# Nanobody substitutions against a toxin co-regulated pilus protein Q domain

The starting design was a 117-residue nanobody set against the C-terminal domain-containing toxin co-regulated pilus biosynthesis protein Q from Oxalobacteraceae, with all three CDRs at the interface. Nothing was measured: every structure and binding effect here was computed.

Target sequence: MPPAPVKAAPPPLPTWEILPRDRSVRTALERWTASAGWQLSWELAVDYPVVARTSISGTFETAVEAVAQSLERAEVPVKAVMYRGNRVLRIVAKGSE

Starting nanobody: QVQLVESGGGLVQSGDSLRLSCTASGRTSRLNVMGWYRQAPGKRRELVADILGERYPNYADSVKGRFTISRDNTKDTVYLQMNSLKPEDTAVYYCNARNLFRPLDYWGKGTQVTVSS

Here is the predicted structure of the unmutated complex.
């Protein structure tokens, strides 16, 4: 019998970047959802420019929550609603549901 | 307008700890990222750590596990706890504050950290 494998350290959490070349939050989330195997439903009439790079370490869900919180003081605050069963991310106005 | 004032730098020995503080004053309500950069002589300024809001830190690989960033928005202050310091950590440390979605980007004057072997 082969020996049990040495318990490996957990892999580093993925990094989710927002990049100025995305030009907007919607485009950054389109890229994230595509790489995570999710579908994006952007249900706002507005978008948010990206003017600086940042990185968020964590799960896809954590990164999405961080973006929503970073927009809490925007003119239209956002809420992220995630349906894990069919992997749909809805971006809606906070207080619209 | 925003001003950033760093404190807490100094001369320490390898293995010691330091805590840096940076307090923002002025129109601070739109600063959603605060953090620390460092620059050693002859090197480019590099990110050490930043934090989005109060809950989403990000660290350079060279400091992971040794440094901890935290932020208290009621005091407009970001902290960097630096443990297990090495001579390679010697640099001027600059506080930075910015917004991801607006062209707001502010820098402190820097504080020297020197780690002797």
């Amino acid at each position: 019998m082969p020996p049990a494998p040495v318990k490996a350290a957990p892999p580093p959490l993925p990094t989710w970047e927002i990049l100025p070349r995305d030009r907007s939050v919607r485009t950054a989330l389109e890229r994230w959802t595509a790489s995570a195997g999710w579908q994006l439903s952007w249900e706002l009439a507005v978008d948010y420019p990206v003017v600086a790079r940042t990185s968020i370490s964590g799960t896809f869900e954590t990164a999405v929550e961080a973006v929503a919180q970073s927009l809490e003081r925007a003119e239209v605050p956002v809420k992220a609603v995630m349906y894990r069963g069919n992997r749909v991310l809805r971006i809606v106005a906070k207080g619209s549901e | 307008q925003v001003q950033l004032v760093e404190s807490g730098g100094g001369l320490v020995q390898s293995g010691d700890s330091l805590r840096l503080s940076c307090t923002a004053s002025g129109r601070t309500s739109r600063l959603n990222v605060m953090g620390w950069y460092r620059q050693a002589p002859g090197k480019r300024r590099e990110l050490v750590a930043d934090i989005l809001g109060e809950r989403y830190p990000n660290y350079a690989d060279s400091v992971k596990g040794r440094f901890t960033i935290s932020r208290d928005n009621t005091k407009d202050t970001v902290y960097l706890q630096m443990n297990s310091l090495k001579p390679e950590d010697t640099a001027v440390y600059y506080c930075n504050a910015r917004n991801l979605f607006r062209p707001l980007d502010y820098w402190g004057k820097g504080t020297q950290v020197t780690v002797s072997s």

Numbering runs sequentially along each chain, without an antibody scheme. In CDR3, L100 paired its backbone with target V51 and A52, while F101 lay against target V25, V50, S70 and L71. In CDR2, L52, R55 and Y56 met the target helix around A66 and Q69. In CDR1, S29 reached target R73. All substitutions below were in the binder, each trial starting from the working design, the best one so far.

## 1. S29E/Y56F/N99Q

S29 had a backbone hydrogen bond to target R73, Y56 rested on target T62 and A66, and N99 grazed target V51 and A52. The variant was predicted to bind far more loosely than the working design. It had no reliable pose, and no single substitution could be blamed.

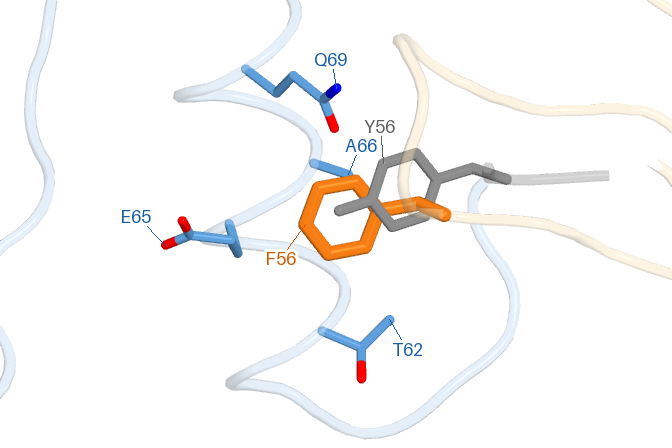
Y56F near target T62, A66 and Q69, with the old side chain gray, the new one orange and target residues blue. Each close-up shows one of several predicted models, with close polar atoms joined by dashes; only those that persist from model to model count as bonds in the text.

## 2. Y56R/N99G

Y56 covered target T62 and A66, while N99 sat at the fringe of the interface. In the predictions, this pair badly underperformed the working design. The binder could not be placed with confidence. Exchanging a ring for a charge, or loosening CDR3 with glycine, could each have been responsible.

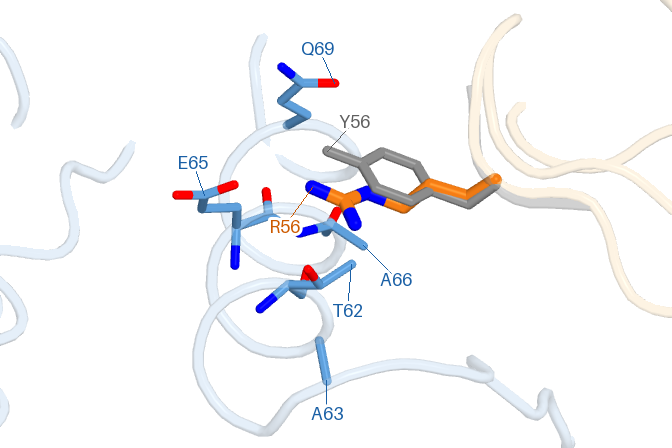
Y56R laid onto the earlier pose, near target T62, E65 and A66.

## 3. Y56F/N58H/N99L

Alongside Y56 and N99, this changed N58, which brushed target strand residues S55 and S57. Predicted affinity fell sharply, and no dependable pose emerged. Every trial so far had altered both Y56 and N99, so their effects remained entangled.

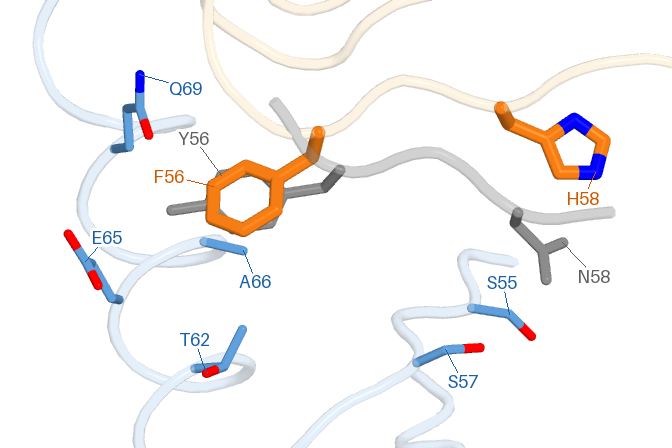
Y56F and N58H near target S55, S57, T62 and A66.

## 4. L100R

Besides its backbone pairing, L100 leaned on target A52 and T54. The outcome was a large loss of predicted binding, with no trustworthy pose. Arginine can make the same backbone bonds, so the likely problem was a long, charged side chain in a spot suited to a compact hydrophobic one.

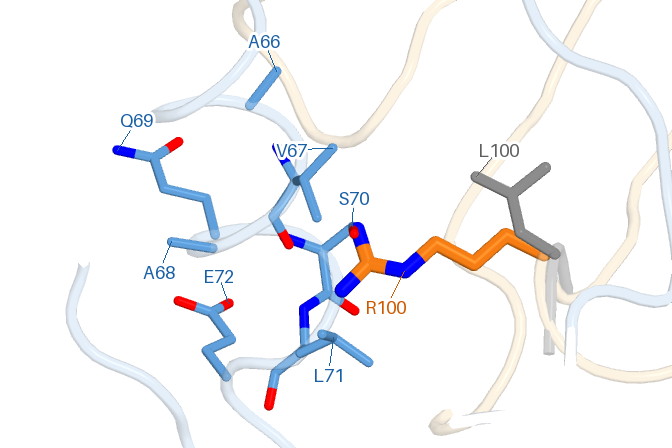
L100R laid onto the earlier pose, with target V67, S70 and L71.

## 5. R55A

R55 in CDR2 hydrogen-bonded to target Q69. The alanine variant was a looser binder in the calculations, and its placement was uncertain. A methyl group may have been too little at this position, although that did not establish a need for arginine or its hydrogen bond.

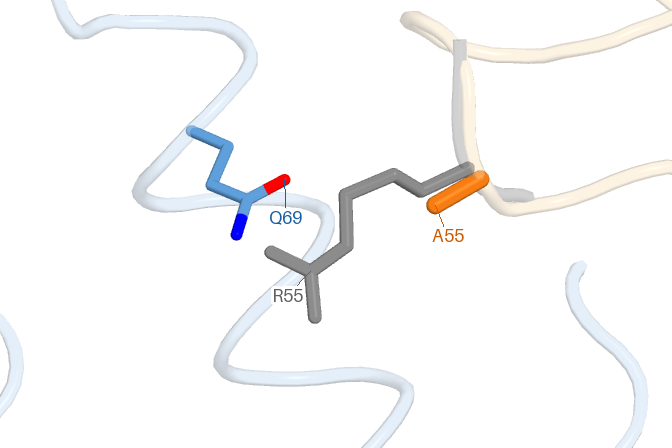
R55A beside target Q69.

## 6. F101Y

F101 occupied the mostly hydrophobic patch of target V25, V50, S70 and L71. Tyrosine outperformed it in predicted binding and joined the working design. The ring still met V25, S70 and L71 and added a hydrogen bond to S70. It probably suited a greasy surface that also offered a polar partner.

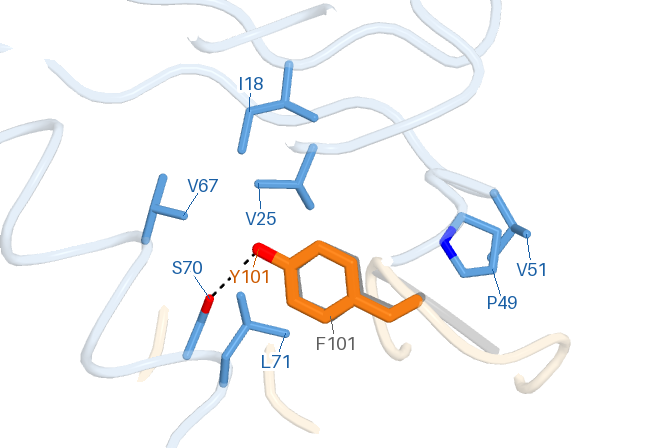
F101Y among target V25, V67, S70 and L71.

## 7. G53L

G53 in CDR2 had no lasting contact with the target. With leucine there, computed affinity climbed, and the substitution was carried forward. L53 settled against target Q69 and S70, suggesting that a side chain could use helix surface that glycine had left uncovered.

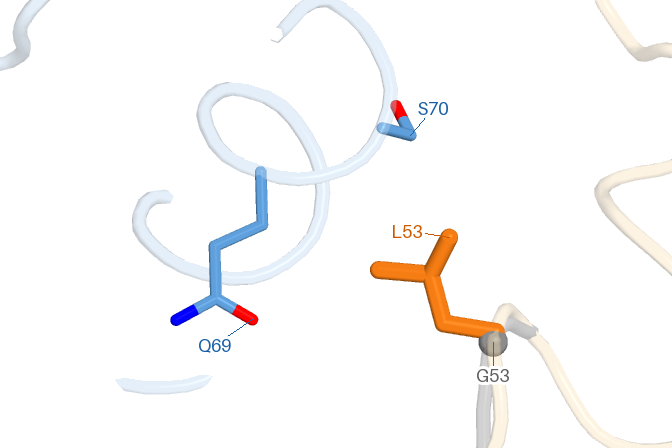
G53L beside target Q69 and S70.

## 8. S29D/L53Y

S29 bonded through its backbone to target R73, and L53 lay on target Q69 and S70. The result was a steep loss of predicted binding and no credible pose. Tyrosine may have been too bulky against the helix, but the aspartate could equally have contributed.

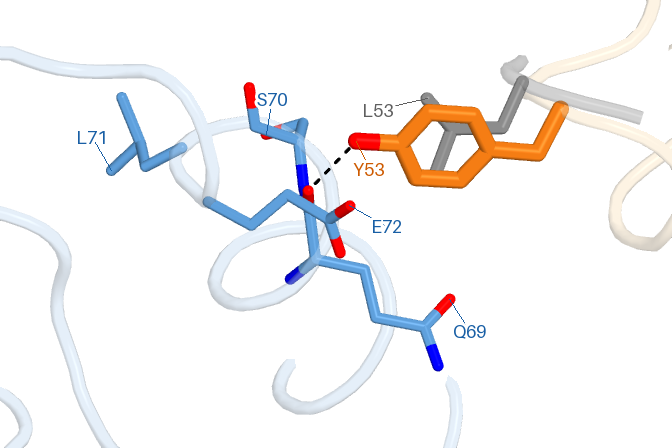
L53Y near target Q69, S70 and L71.

## 9. S29P/R55N

Both old residues made hydrogen bonds, S29 to target R73 and R55 to target Q69. The variant was predicted to bind about as tightly as the working design, which stayed unchanged. P29 had no regular contact, N55 only skimmed Q69, and binder R30 came near the similarly charged target R73. Neither hydrogen bond appeared essential in this setting.

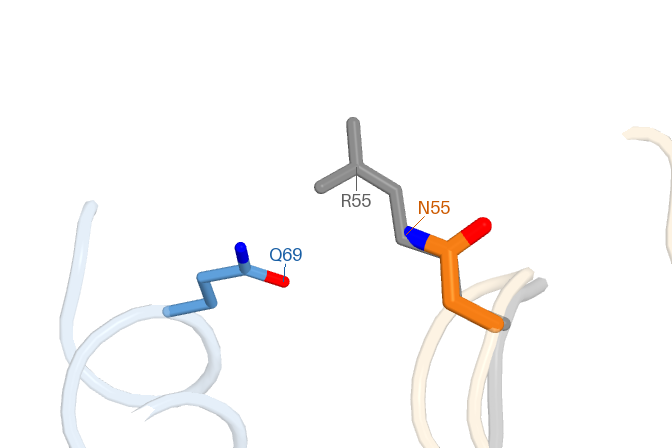
R55N beside target Q69.

## 10. Y56K

By now Y56 both covered target T62 and A66 and hydrogen-bonded to target Q69. Lysine left the design far behind in predicted binding, without a convincing pose. This trial isolated the position, and a flexible, charged chain apparently could not replace a flat ring with a hydroxyl. The earlier phenylalanine and arginine variants were consistent with needing both features, without proving it.

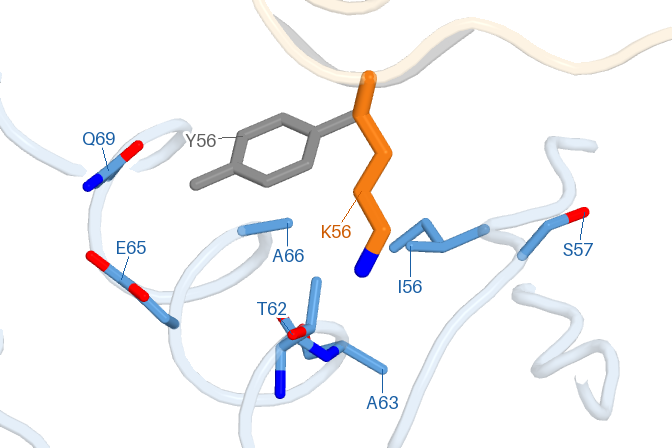
Y56K laid onto the earlier pose, near target T62, A66 and Q69.

## 11. R55Y/N58G

R55 bonded to target Q69, and N58 rested on target S55. Modelled affinity rose, and both substitutions entered the working design.

Y55 hardly reached Q69, but G58 made a backbone-to-backbone hydrogen bond with target S55. Binder V33 and D50 picked up target T54, with D50 hydrogen-bonding to it. Meanwhile binder L52 left target I56, and L100 lost its backbone bond to target A52. A closer fit along the strand may explain the gain, though neither substitution was tested alone.

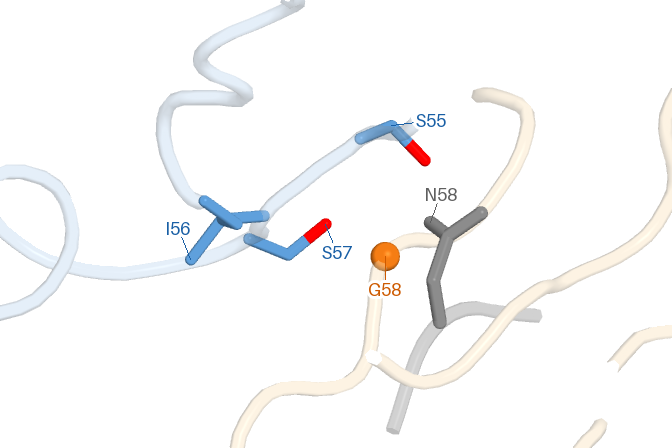
N58G alongside target S55, I56 and S57.

## 12. Y55W/R98Y/N99F

Y55 brushed target Q69, while in CDR3, R98 lay on target A52 and N99 grazed target V51 and A52. The outcome was a major loss of computed binding, with no secure pose. Three aromatic replacements may have crowded the interface, but there were no contacts to show where.

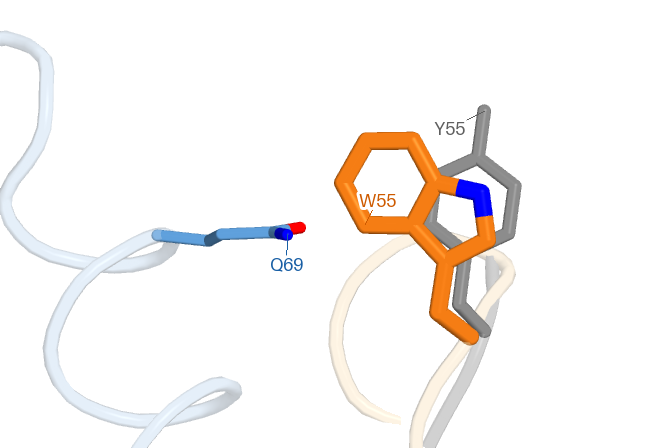
Y55W laid onto the earlier pose, beside target Q69.

## 13. G58Q/N99M/L100M

G58 paired with the backbone of target S55, and N99 remained peripheral. L100 touched target I18, A52 and T54 and bonded to the V51 backbone. This variant was predicted to be a much looser binder and could not be reliably positioned. Losing the branched leucine was one plausible cause, as with L100R, but the other substitutions confounded it.

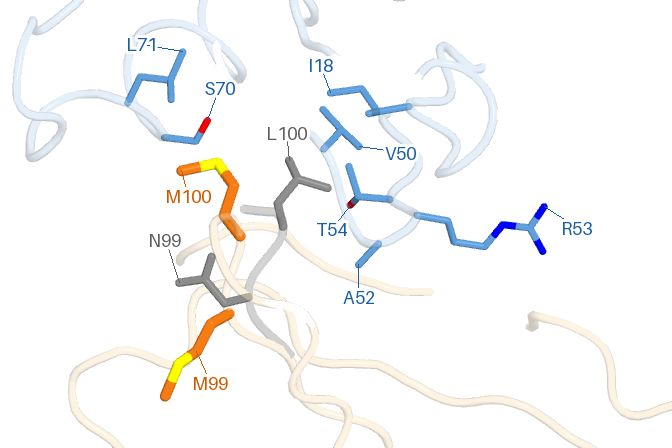
L100M and N99M laid onto the earlier pose, near target I18, V50, A52 and T54.

## 14. D50E/R98K/Y101W

D50 hydrogen-bonded to target T54 and S55, R98 lay on target A52, and Y101 filled the patch around target V25. The set underperformed the working design in predicted binding.

W101 kept the S70 bond and also reached target I18 and V67, while K98 bonded to the target R53 backbone. E50 kept only the T54 bond. Binder L52 traded target S70 for I56, V33 left target T54, and Y56 stopped packing on target Q69. The larger ring's extra reach may have come at the expense of fit elsewhere, though its effect was not isolated.

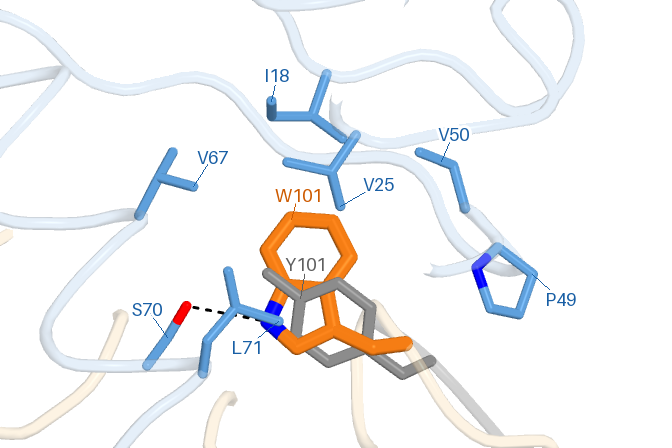
Y101W among target I18, V25, V67, S70 and L71.

## 15. L53A

At this stage L53 rested on target Q69. With alanine, expected affinity was preserved, and the working design kept leucine. A53 touched Q69 and S70, binder L52 regained target I56, and L100 met target R53, while Y56 lost its Q69 bond. A methyl group seemed enough here, so the earlier gain over glycine may have owed little to leucine's size.

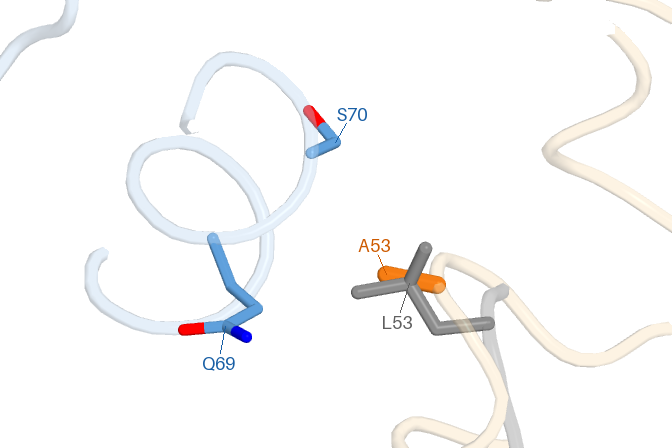
L53A beside target Q69 and S70.

## 16. V33N/Y59N

V33 in CDR1 leaned on target T54, and Y59 in CDR2 had a backbone hydrogen bond with target S57. The outcome was a heavy loss of predicted binding, with no well-defined pose. Both substitutions swapped hydrophobic bulk for a small amide, which might have weakened strand contacts or the support for the binder's loops.

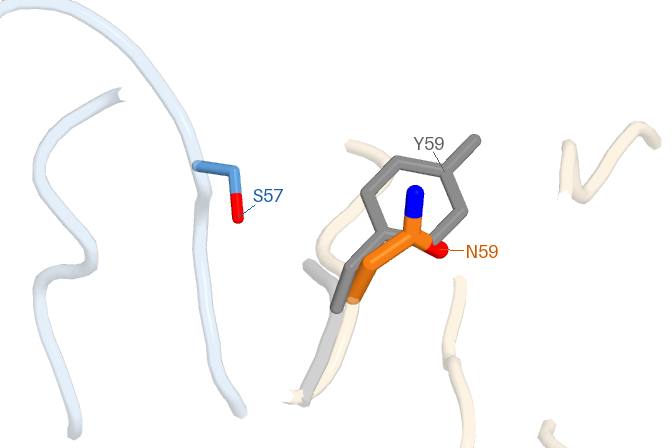
Y59N laid onto the earlier pose, beside target S57.

## 17. G58N/R98Y/N99S

G58 bonded to the target S55 backbone, R98 lay on target A52, and N99 skimmed target V51 and A52. The variant was a tighter binder in the predictions and became the working design.

The restored N58 rested on target S55 and bonded to its backbone. Y98 covered target A52 and bonded to the R53 backbone, while S99 stayed marginal. Binder N32 gained a bond to the target S70 backbone and L52 recovered target I56, as V33 and D50 let go of T54. Credit could not be divided, but Y98 was evidently acceptable here, suggesting that trial 12 suffered from its accompanying substitutions.

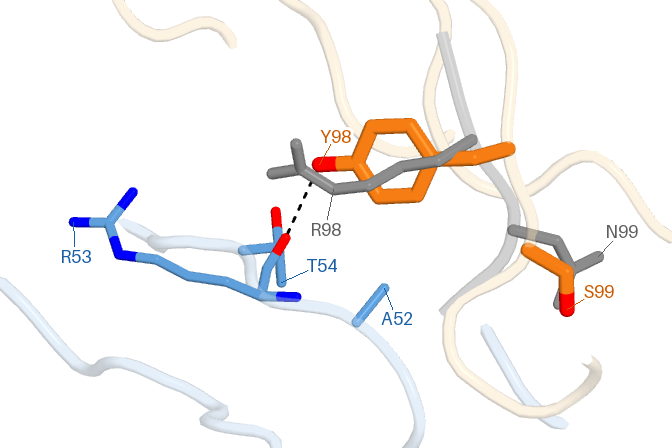
R98Y and N99S near target A52, R53 and T54.

## The final design and what the target favors

The design from trial 17 was the best overall. It carried G53L/R55Y/R98Y/N99S/F101Y and was predicted to bind far better than the start, with a confidently modelled interface.

Final nanobody: QVQLVESGGGLVQSGDSLRLSCTASGRTSRLNVMGWYRQAPGKRRELVADILLEYYPNYADSVKGRFTISRDNTKDTVYLQMNSLKPEDTAVYYCNAYSLYRPLDYWGKGTQVTVSS

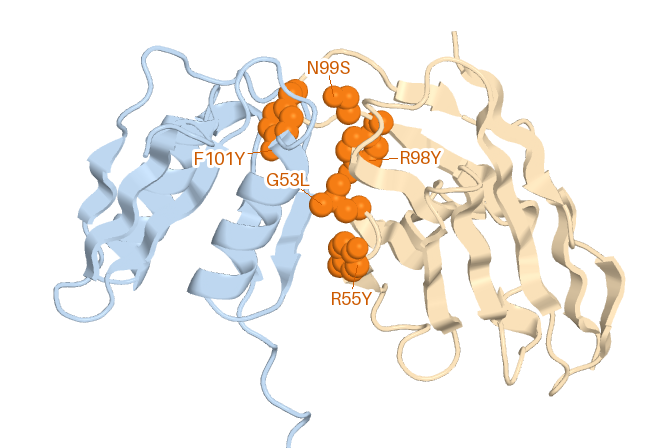
The final complex, with the target pale blue, the binder pale orange and side chains that differ from the start as orange spheres.

The predictions favored a binder that gripped both the target's V51–I56 stretch and its T62–L71 helix. In CDR3, that meant leucine at 100 against target A52 and T54, and tyrosine at 101, combining hydrophobic packing with a bond to target S70. In CDR2, it meant tyrosine at 56 over target T62 and A66, supported by L52 on target I56 and an aliphatic residue at 53, where alanine did about as well as leucine.

Hydrogen bonds to the target backbone, from binder N32, N58, Y98 and L100, completed the interface. Binder position 55 accepted several residues, and position 99 appeared best kept small and polar, although those replacements came in combinations.

The clearest things to avoid were lysine at binder position 56, arginine at 100 and, less severely, alanine at 55. The predictions also gave no support to enlarging 53 or 101 further, though both were tried only alongside other substitutions.